The target was a PqqD family protein from Nocardioides.

Target sequence: MRCSDGGVTVSLIERASDVAWVDDQTRVVVLRLGHLADLPLVLEGSAAAIWRLLEVGTSQLTLVRIIADMFNLSSSEVEGDVNRFLDSAEQAGVISRMQSE

Starting binder sequence: QSAREKALEALRKGNASRPLLEEEEPSDKDLDNYAKLFEKAVLKKGDITKKSVKKQAAAYLEQLEAQGMSKKAIKKLEKKIKKVIKKLQ

The two are predicted to dock like this:
């Protein structure tokens, strides 16, 4: 198993270890555990789909490819929207990024 | 509207998290989810003593009300949380 190609560091994205969530088939509601006073976040559509994909640590590139396939779009057409969600989720503290290696 | 434009619209419609109580009164299903969230959060922290769980419940309800949850919804959620506290005992 090779860890890097061409010297590019791969970041893995995962659900934060301190969150709880409920998935009721139509949407996901997420809450940070150390922050019970924070308002829960509601994830729908593609945001919920991305959340479900994060059951295991997953690279941004893999997420983009899967979401593109789900929506029958190219990776370049969805990359900005996927990144926007990941940035928002990271700022809300419900996902974390880990460097592989 | 082309198939591509429809797909982009669908992608973006769900692409962001939103505040829980932005515009509408939460449904009973929403309140069930918030009670279930509370249960999961308390279980993950591991302090399920009755006194501690009651303090956490009060803080949770107070913050949700401060963030805009109506008093009616808070009362409904409080009833559901009381069942959670009893369950955890």
């Amino acid at each position: 198993m090779r860890c890097s190609d061409g010297g590019v560091t791969v970041s893995l994205i995962e659900r934060a270890s301190d969150v709880a969530w409920v998935d009721d088939q139509t949407r996901v509601v997420v809450l940070r555990l150390g922050h019970l006073a924070d308002l829960p976040l509601v994830l729908e559509g593609s945001a919920a789909a991305i959340w479900r994909l994060l059951e295991v640590g997953t690279s941004q590139l893999t997420l983009v490819r899967i979401i593109a396939d789900m929506f029958n779009l190219s990776s370049s057409e969805v990359e900005g929207d996927v990144n926007r969600f990941l940035d928002s989720a990271e700022q809300a503290g419900v996902i974390s990024r880990m460097q592989s290696e | 509207q082309s198939a591509r434009e429809k797909a982009l619209e669908a992608l973006r419609k769900g692409n962001a998290s939103r505040p829980l109580l932005e515009e509408e009164e939460p449904s009973d299903k929403d309140l069930d989810n918030y009670a279930k969230l509370f249960e999961k959060a308390v279980l993950k922290k591991g302090d399920i003593t009755k006194k501690s769980v009651k303090k956490q419940a009060a803080a949770y309800l107070e913050q949700l009300e401060a963030q805009g949850m109506s008093k009616k919804a808070i009362k409904k959620l409080e009833k559901k949380i009381k069942k959670v506290i009893k369950k955890l005992q």

All structures and binding effects described here are model predictions, and experiments might show otherwise.

## Position 63

Mutating binder Gln63 to Arg, in helix 3, was predicted to boost binding greatly. Glutamine had hydrogen-bonded to the backbone of target Ala37. Arginine gave up that bond but lay against both Ala37 and Leu39, while the binder's first loop gained backbone bonds to target Val42 and Glu44. The longer side chain may have favored this seating. The variant became the reference.

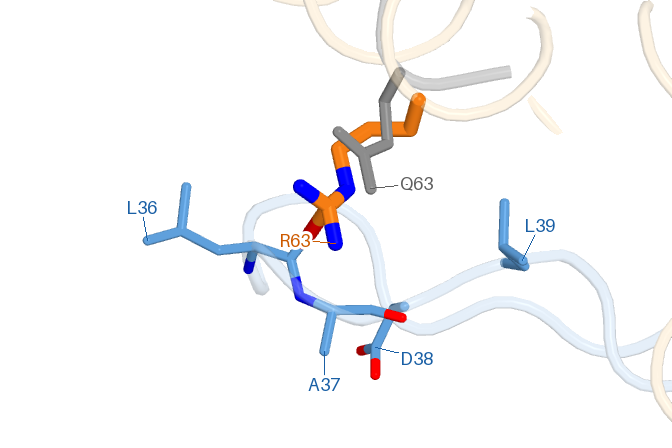
Gln63 to Arg beside target Ala37 and Leu39, with the old side chain gray, the new one orange and target residues blue. Only one of the repeated predictions is pictured each time, with dashes for its possible hydrogen bonds; a bond that most other predictions lack is treated as absent in the text.

## Positions 12 and 36

With Arg12 to Leu and Lys36 to His, the modelled interaction became much weaker. Arg12 had formed a salt bridge with target Asp81, and Lys36 had rested against target Val22. Leucine cannot pair charges, a possible cause, but the variant could not be placed reliably on the target.

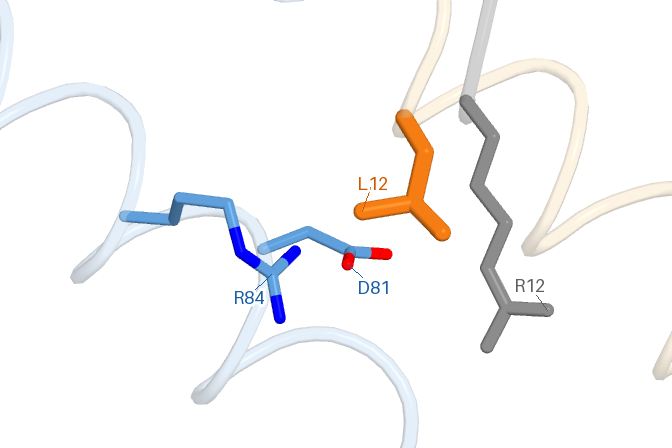
Arg12 to Leu near target Asp81 and Arg84.

## Positions 29 and 45

Lys29 to Tyr with Lys45 to Gln was predicted to impair binding severely. Tyrosine kept the contact with target Asp24, and position 45 stayed peripheral. Both mutations removed positive charge, and the first loop's backbone bonds rearranged, but the local contacts did not explain so large a loss.

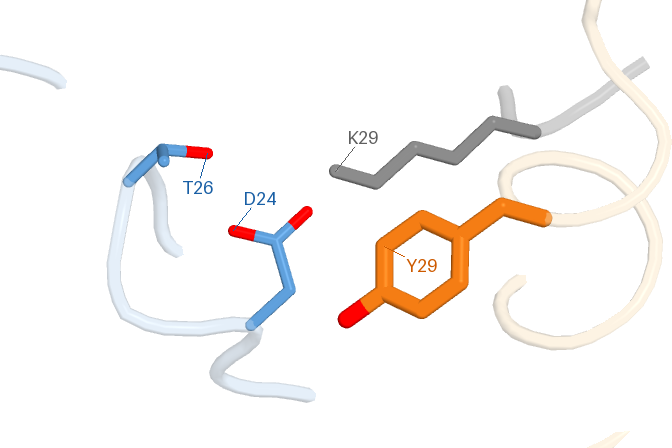
Lys29 to Tyr near target Asp24 and Thr26.

## Positions 30 and 45

A variant carrying Asp30 to Glu and Lys45 to Arg, both in helix 2, was predicted to bind more tightly. Glutamate retained the salt bridge to target Arg27 and added side-chain contact. Whereas lysine had only grazed target Gly34, arginine reached Leu33 and Leu36 and hydrogen-bonded to the Leu33 backbone. Either extension could have helped, and both were carried forward.

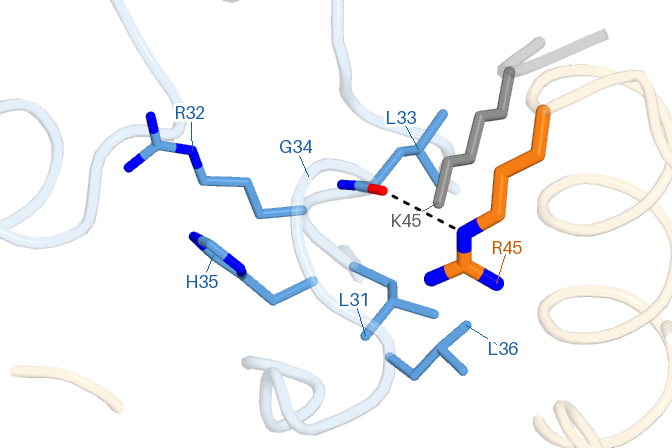
Lys45 to Arg beside target Leu33, Gly34 and Leu36.

## Positions 14, 17 and 34

Together, Gly14 to Ala, Ser17 to Ala and Tyr34 to Leu were expected to enhance affinity. Ala14 met target Glu44 and made a backbone bond with Ala47, where glycine had only brushed the surface. Position 17 remained marginal, and position 34 largely withdrew from target Pro40. Alanine may have steadied the loop, although no mutation was isolated. All three entered the reference.

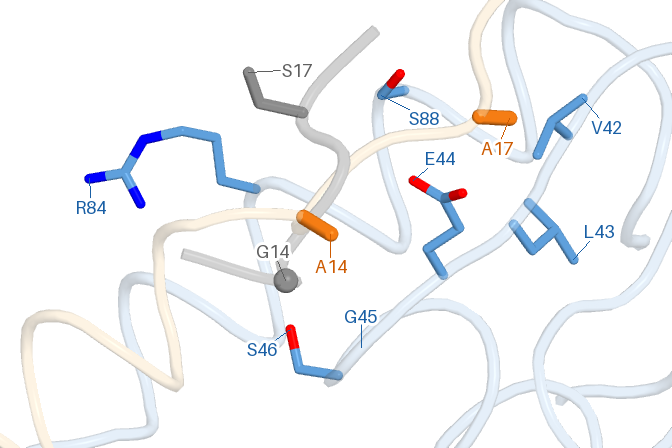
Gly14 to Ala and Ser17 to Ala near target Val42, Glu44 and Ser88.

## Positions 14 and 20

Ala14 to Ile with Leu20 to Glu was predicted to diminish binding. Isoleucine shifted to target Ser46 and lost the Ala47 backbone bond. Leu20 had covered target Pro40 and Val42 and bonded to the Pro40 backbone, but glutamate held no lasting contact, plausibly because a charge suited that nonpolar patch poorly.

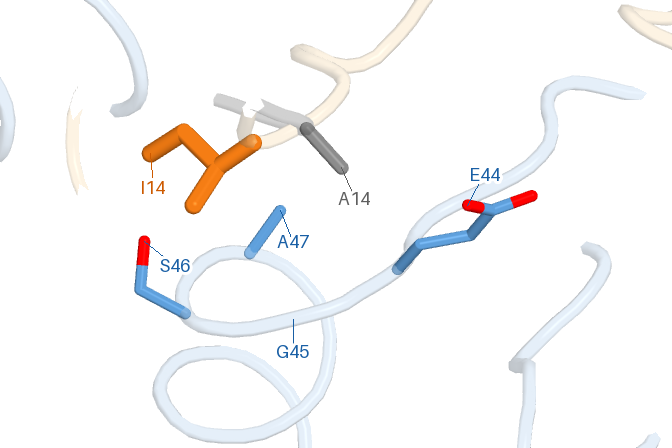
Ala14 to Ile beside target Glu44, Ser46 and Ala47.

## Positions 7 and 10

The modelled interaction weakened with Ala7 to Glu and Ala10 to Val in helix 1. The alanines had sat against target Leu73 and Phe71, respectively, and their replacements made only glancing contact. A carboxylate may have been unwelcome beside these hydrophobic residues.

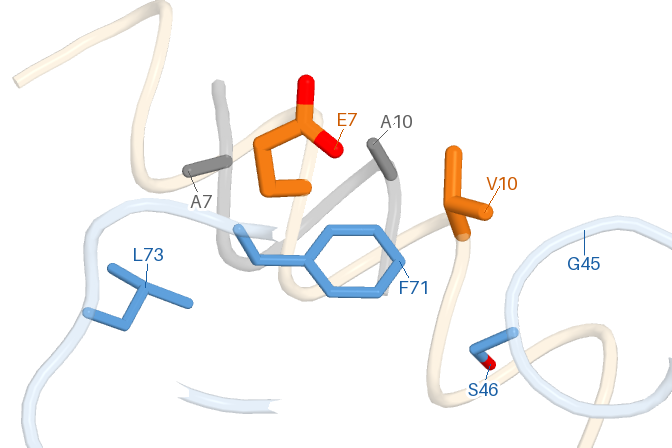
Ala7 to Glu and Ala10 to Val near target Phe71 and Leu73.

## Positions 4 and 34

Arg4 to Met combined with Leu34 to Phe was expected to reduce affinity sharply. Phenylalanine made fuller contact with target Pro40, but methionine lost the salt bridge to target Glu77, and binder Arg12 lost its bridge to Asp81. Loosening helix 1 from these acids may have outweighed the added contact.

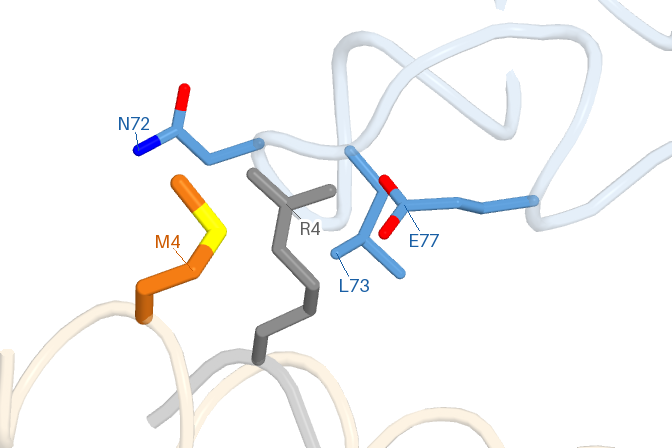
Arg4 to Met near target Leu73 and Glu77.

## Position 13

Lys13 to Gly left predicted binding essentially unchanged. Neither residue engaged the target persistently, consistent with a position outside the interface. The mutation was not kept.

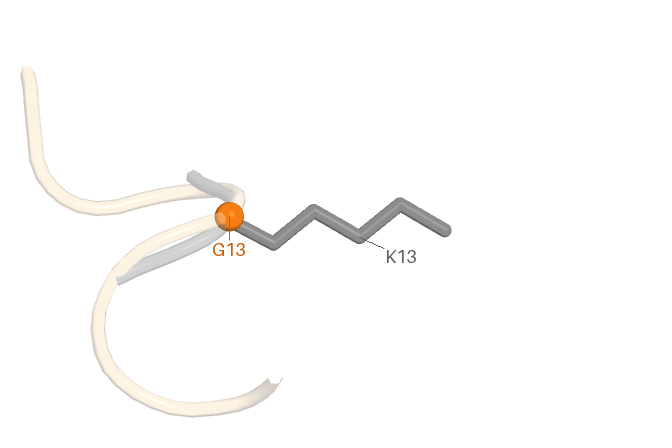
Lys13 to Gly, with no target residue close enough to be drawn.

## Positions 18 and 22

Two loop mutations, Arg18 to Lys and Glu22 to Pro, were predicted to improve binding. Lys18 preserved the backbone bond to target Val42, yet the salt bridges from position 18 to target Glu44 and from position 22 to target Arg27 both disappeared. The contacts thus did not explain the gain, though proline may have stiffened the loop. This variant became the reference.

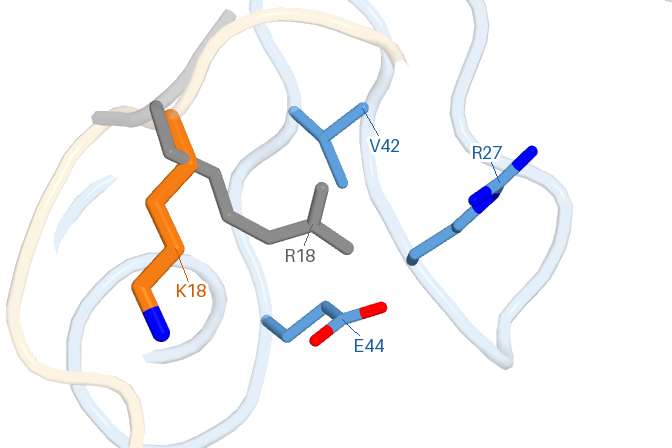
Arg18 to Lys near target Arg27, Val42 and Glu44.

## Positions 37 and 45

The variant with Leu37 to Gln and Arg45 to Ile was predicted to bind far more weakly. Leu37 had nestled among target Ala20, Trp21, Val22, Val29, Leu31 and Pro40, and Arg45 had bonded to the backbone of target Leu33 and His35. No dependable binding mode emerged. Glutamine probably suited the hydrophobic site badly, and isoleucine lacks arginine's side-chain hydrogen-bond donors.

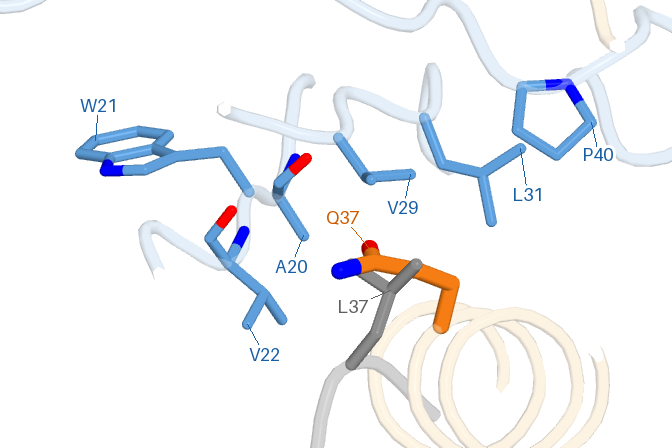
Leu37 to Gln among target Ala20, Trp21, Val22, Val29, Leu31 and Pro40.

## Positions 20, 45 and 67

Leu20 to Val, Arg45 to Leu and Gln67 to Asn together were predicted to impair binding. Val20 left target Pro40 and moved its backbone bond to Val42, suggesting that the loop had slipped. Leu45 still touched target Leu33 but lost Leu36 and both of arginine's hydrogen bonds. Asn67 maintained contact with target Leu39.

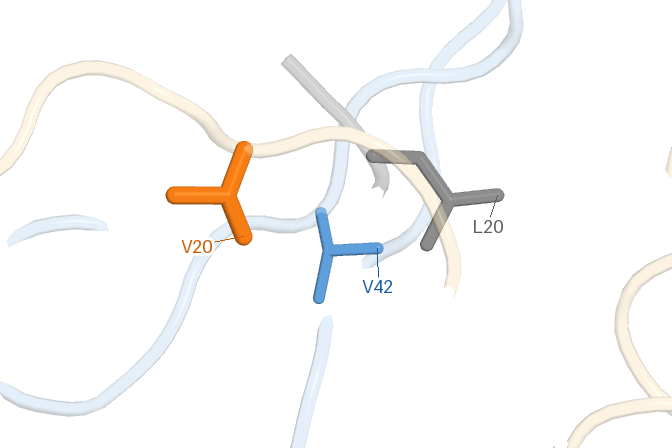
Leu20 to Val beside target Val42, with the old binder overlaid on the new pose.

## Positions 17, 18 and 20

Ala17 to Arg, Lys18 to Leu and Leu20 to Val made the modelled interaction much weaker. Position 17 came away from target Leu41, and the backbone bonds from position 18 to target Val42 and from position 20 to target Pro40 were lost. The loop apparently no longer fitted along the target strand.

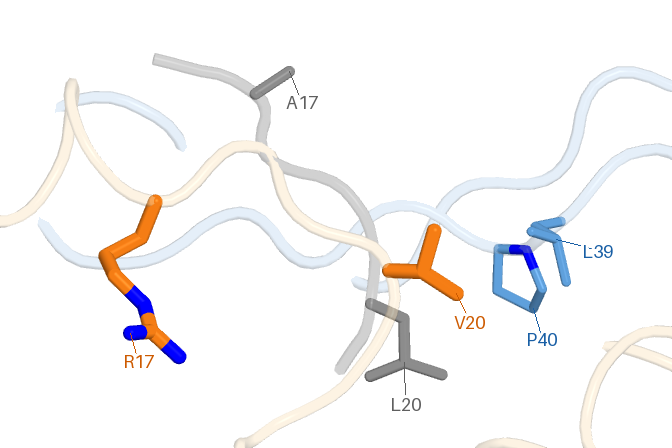
Ala17 to Arg and Leu20 to Val near target Leu39 and Pro40, with the old binder overlaid on the new pose.

## Positions 4 and 10

Arg4 to His with Ala10 to Val had no clear effect on predicted affinity, and neither was retained. Histidine replaced the salt bridge to target Glu77 with a hydrogen bond and touched Leu73, suggesting that a polar partner could suffice. Val10 stayed against target Phe71, so the earlier loss involving this mutation more likely reflected Glu7.

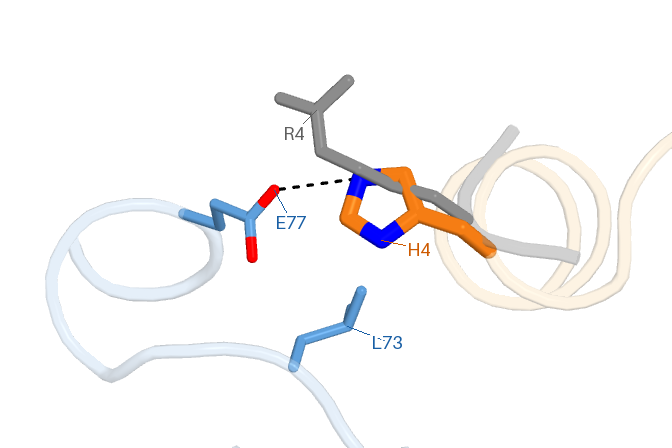
Arg4 to His beside target Leu73 and Glu77.

## Positions 29 and 41

Lys29 to Tyr paired with Ala41 to Val was predicted to diminish binding greatly. Tyrosine gained contact with target Asp24, and valine pressed against target Leu31, Leu33 and Leu36, where alanine had made little contact. However, binder Leu37 lost touch with target Ala20, so the added bulk may have displaced helix 2. Tyr29 had also featured in an earlier large predicted loss.

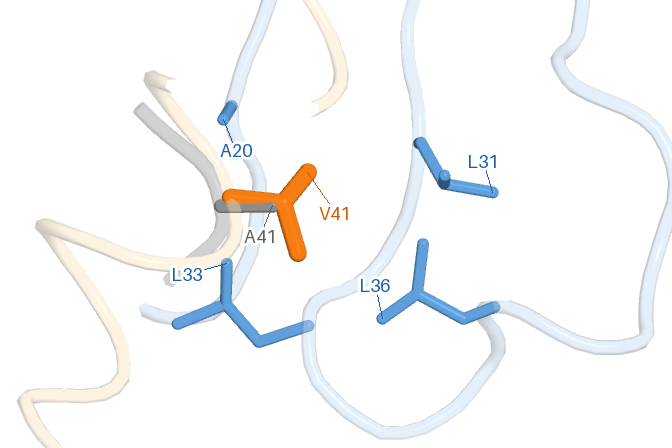
Ala41 to Val near target Ala20, Leu31, Leu33 and Leu36.

## Positions 20 and 44

Affinity was expected to fall with Leu20 to Val and Lys44 to Gly. Val20 again traded its backbone bond with target Pro40 for one with Val42. Glycine removed lysine's hydrogen bonds to the backbone of target Ser17 and Val19 and most of its contact with Leu33. Either disruption could have been responsible.

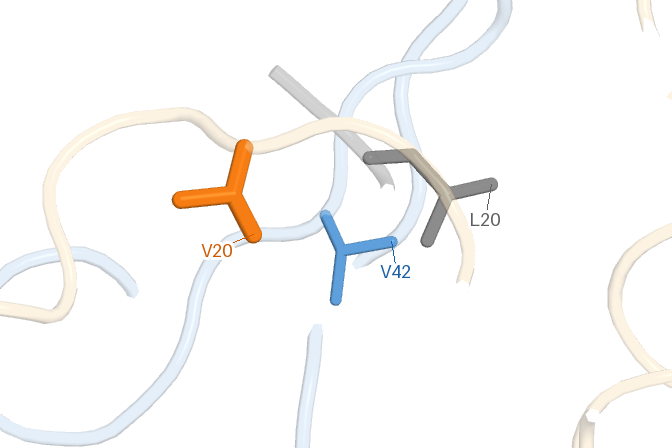
Leu20 to Val beside target Val42, with the old binder superimposed on the new pose.

## Position 8

With Leu8 to Lys, the modelled interaction stayed about as strong, and the reference was unchanged. Lysine kept the contact with target Leu73 and added a salt bridge to Glu77. Binder Arg4, Ala10 and Arg12 lost some packing, perhaps offsetting the gain.

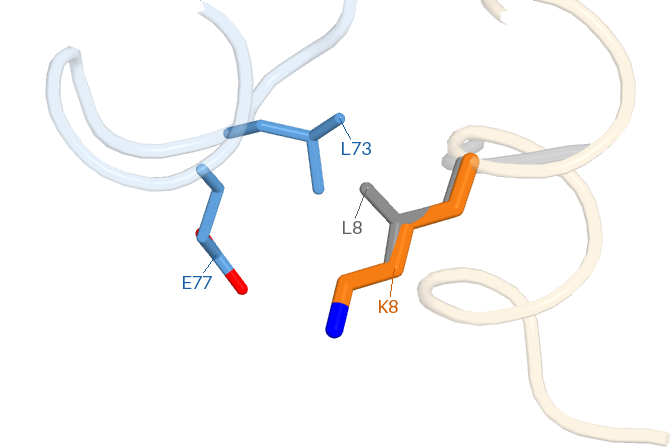
Leu8 to Lys beside target Leu73 and Glu77.

## Positions 12, 40 and 41

Arg12 to Ser, Lys40 to His and Ala41 to Gln were together expected to reduce affinity greatly. His40 preserved the hydrogen bond to the backbone of target Trp21, but serine lost the salt bridge to target Asp81. Gln41 put a larger, polar group against target Leu31 and Leu33. The lost charge pair and crowding were both plausible causes.

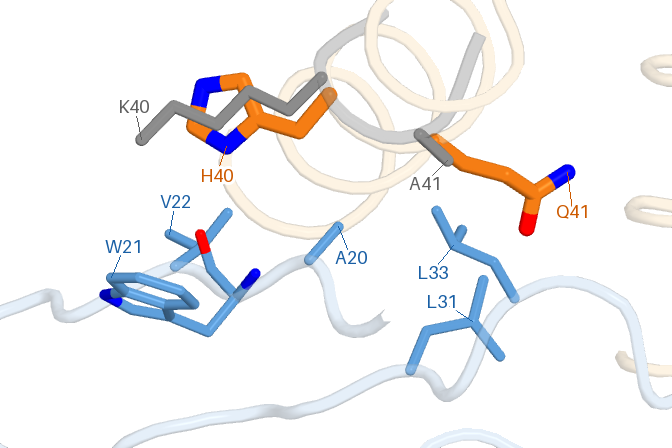
Ala41 to Gln and Lys40 to His near target Trp21, Leu31 and Leu33.

## Position 8

Leu8 to His was predicted neither to improve nor to impair binding appreciably, and was not adopted. Histidine touched target Glu77 as well as Leu73, while nearby helix 1 contacts loosened. As with lysine, this suggested a tolerant position.

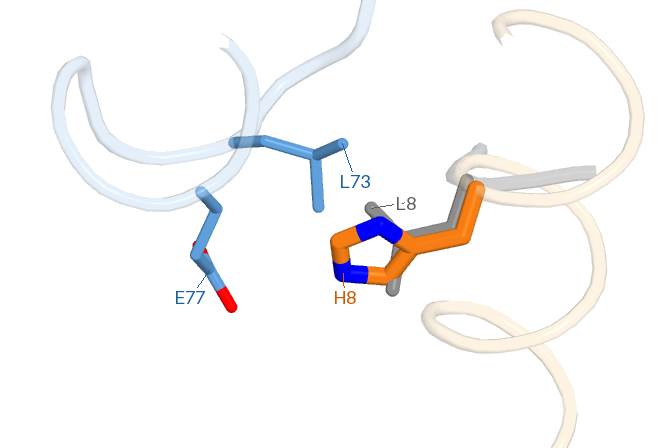
Leu8 to His beside target Leu73 and Glu77.

## The resulting design

The best design carried Gly14 to Ala, Ser17 to Ala, Arg18 to Lys, Glu22 to Pro, Asp30 to Glu, Tyr34 to Leu, Lys45 to Arg and Gln63 to Arg. It was predicted to bind far more tightly than the starting binder, with a confidently modelled interface.

Final binder sequence: QSAREKALEALRKANAAKPLLPEEEPSDKELDNLAKLFEKAVLKRGDITKKSVKKQAAAYLERLEAQGMSKKAIKKLEKKIKKVIKKLQ

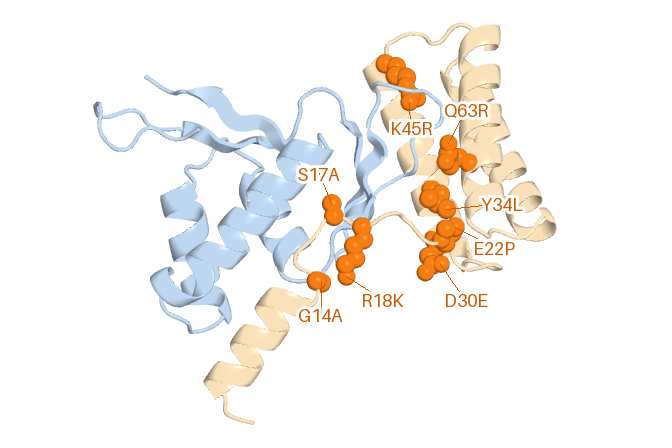
The final complex, with the target pale blue, the binder pale orange and side chains that differ from the start as orange spheres.

## What the predictions favored

Most mutations were tested in groups, so most preferences remained inferences. In binder helix 2, the predictions favored hydrophobic Leu37 in the patch around target Val22, Val29 and Leu31, a small residue at 41, and long basic side chains at 44 and 45 that reached target backbone. Arg63 against target Leu39 was the only gain isolated to one mutation.

In binder helix 1, they favored nonpolar residues at 7, 10 and 11 against target Phe71, Leu73 and Val78, a hydrogen-bond donor at 4 for target Glu77, and Arg12 opposite target Asp81. Positions 8 and 13 were tolerant. The following loop did best with alanines at 14 and 17, Lys18, Leu20 and Pro22, retaining backbone bonds to target Pro40, Val42 and Ala47.

Choices to avoid, judging from the variants predicted to bind more weakly, were acids at binder positions 7 and 20, valine at 20, tyrosine at 29, glutamine at 37, bulk at 14, 17 or 41, and loss of the basic side chains at 12, 44 and 45.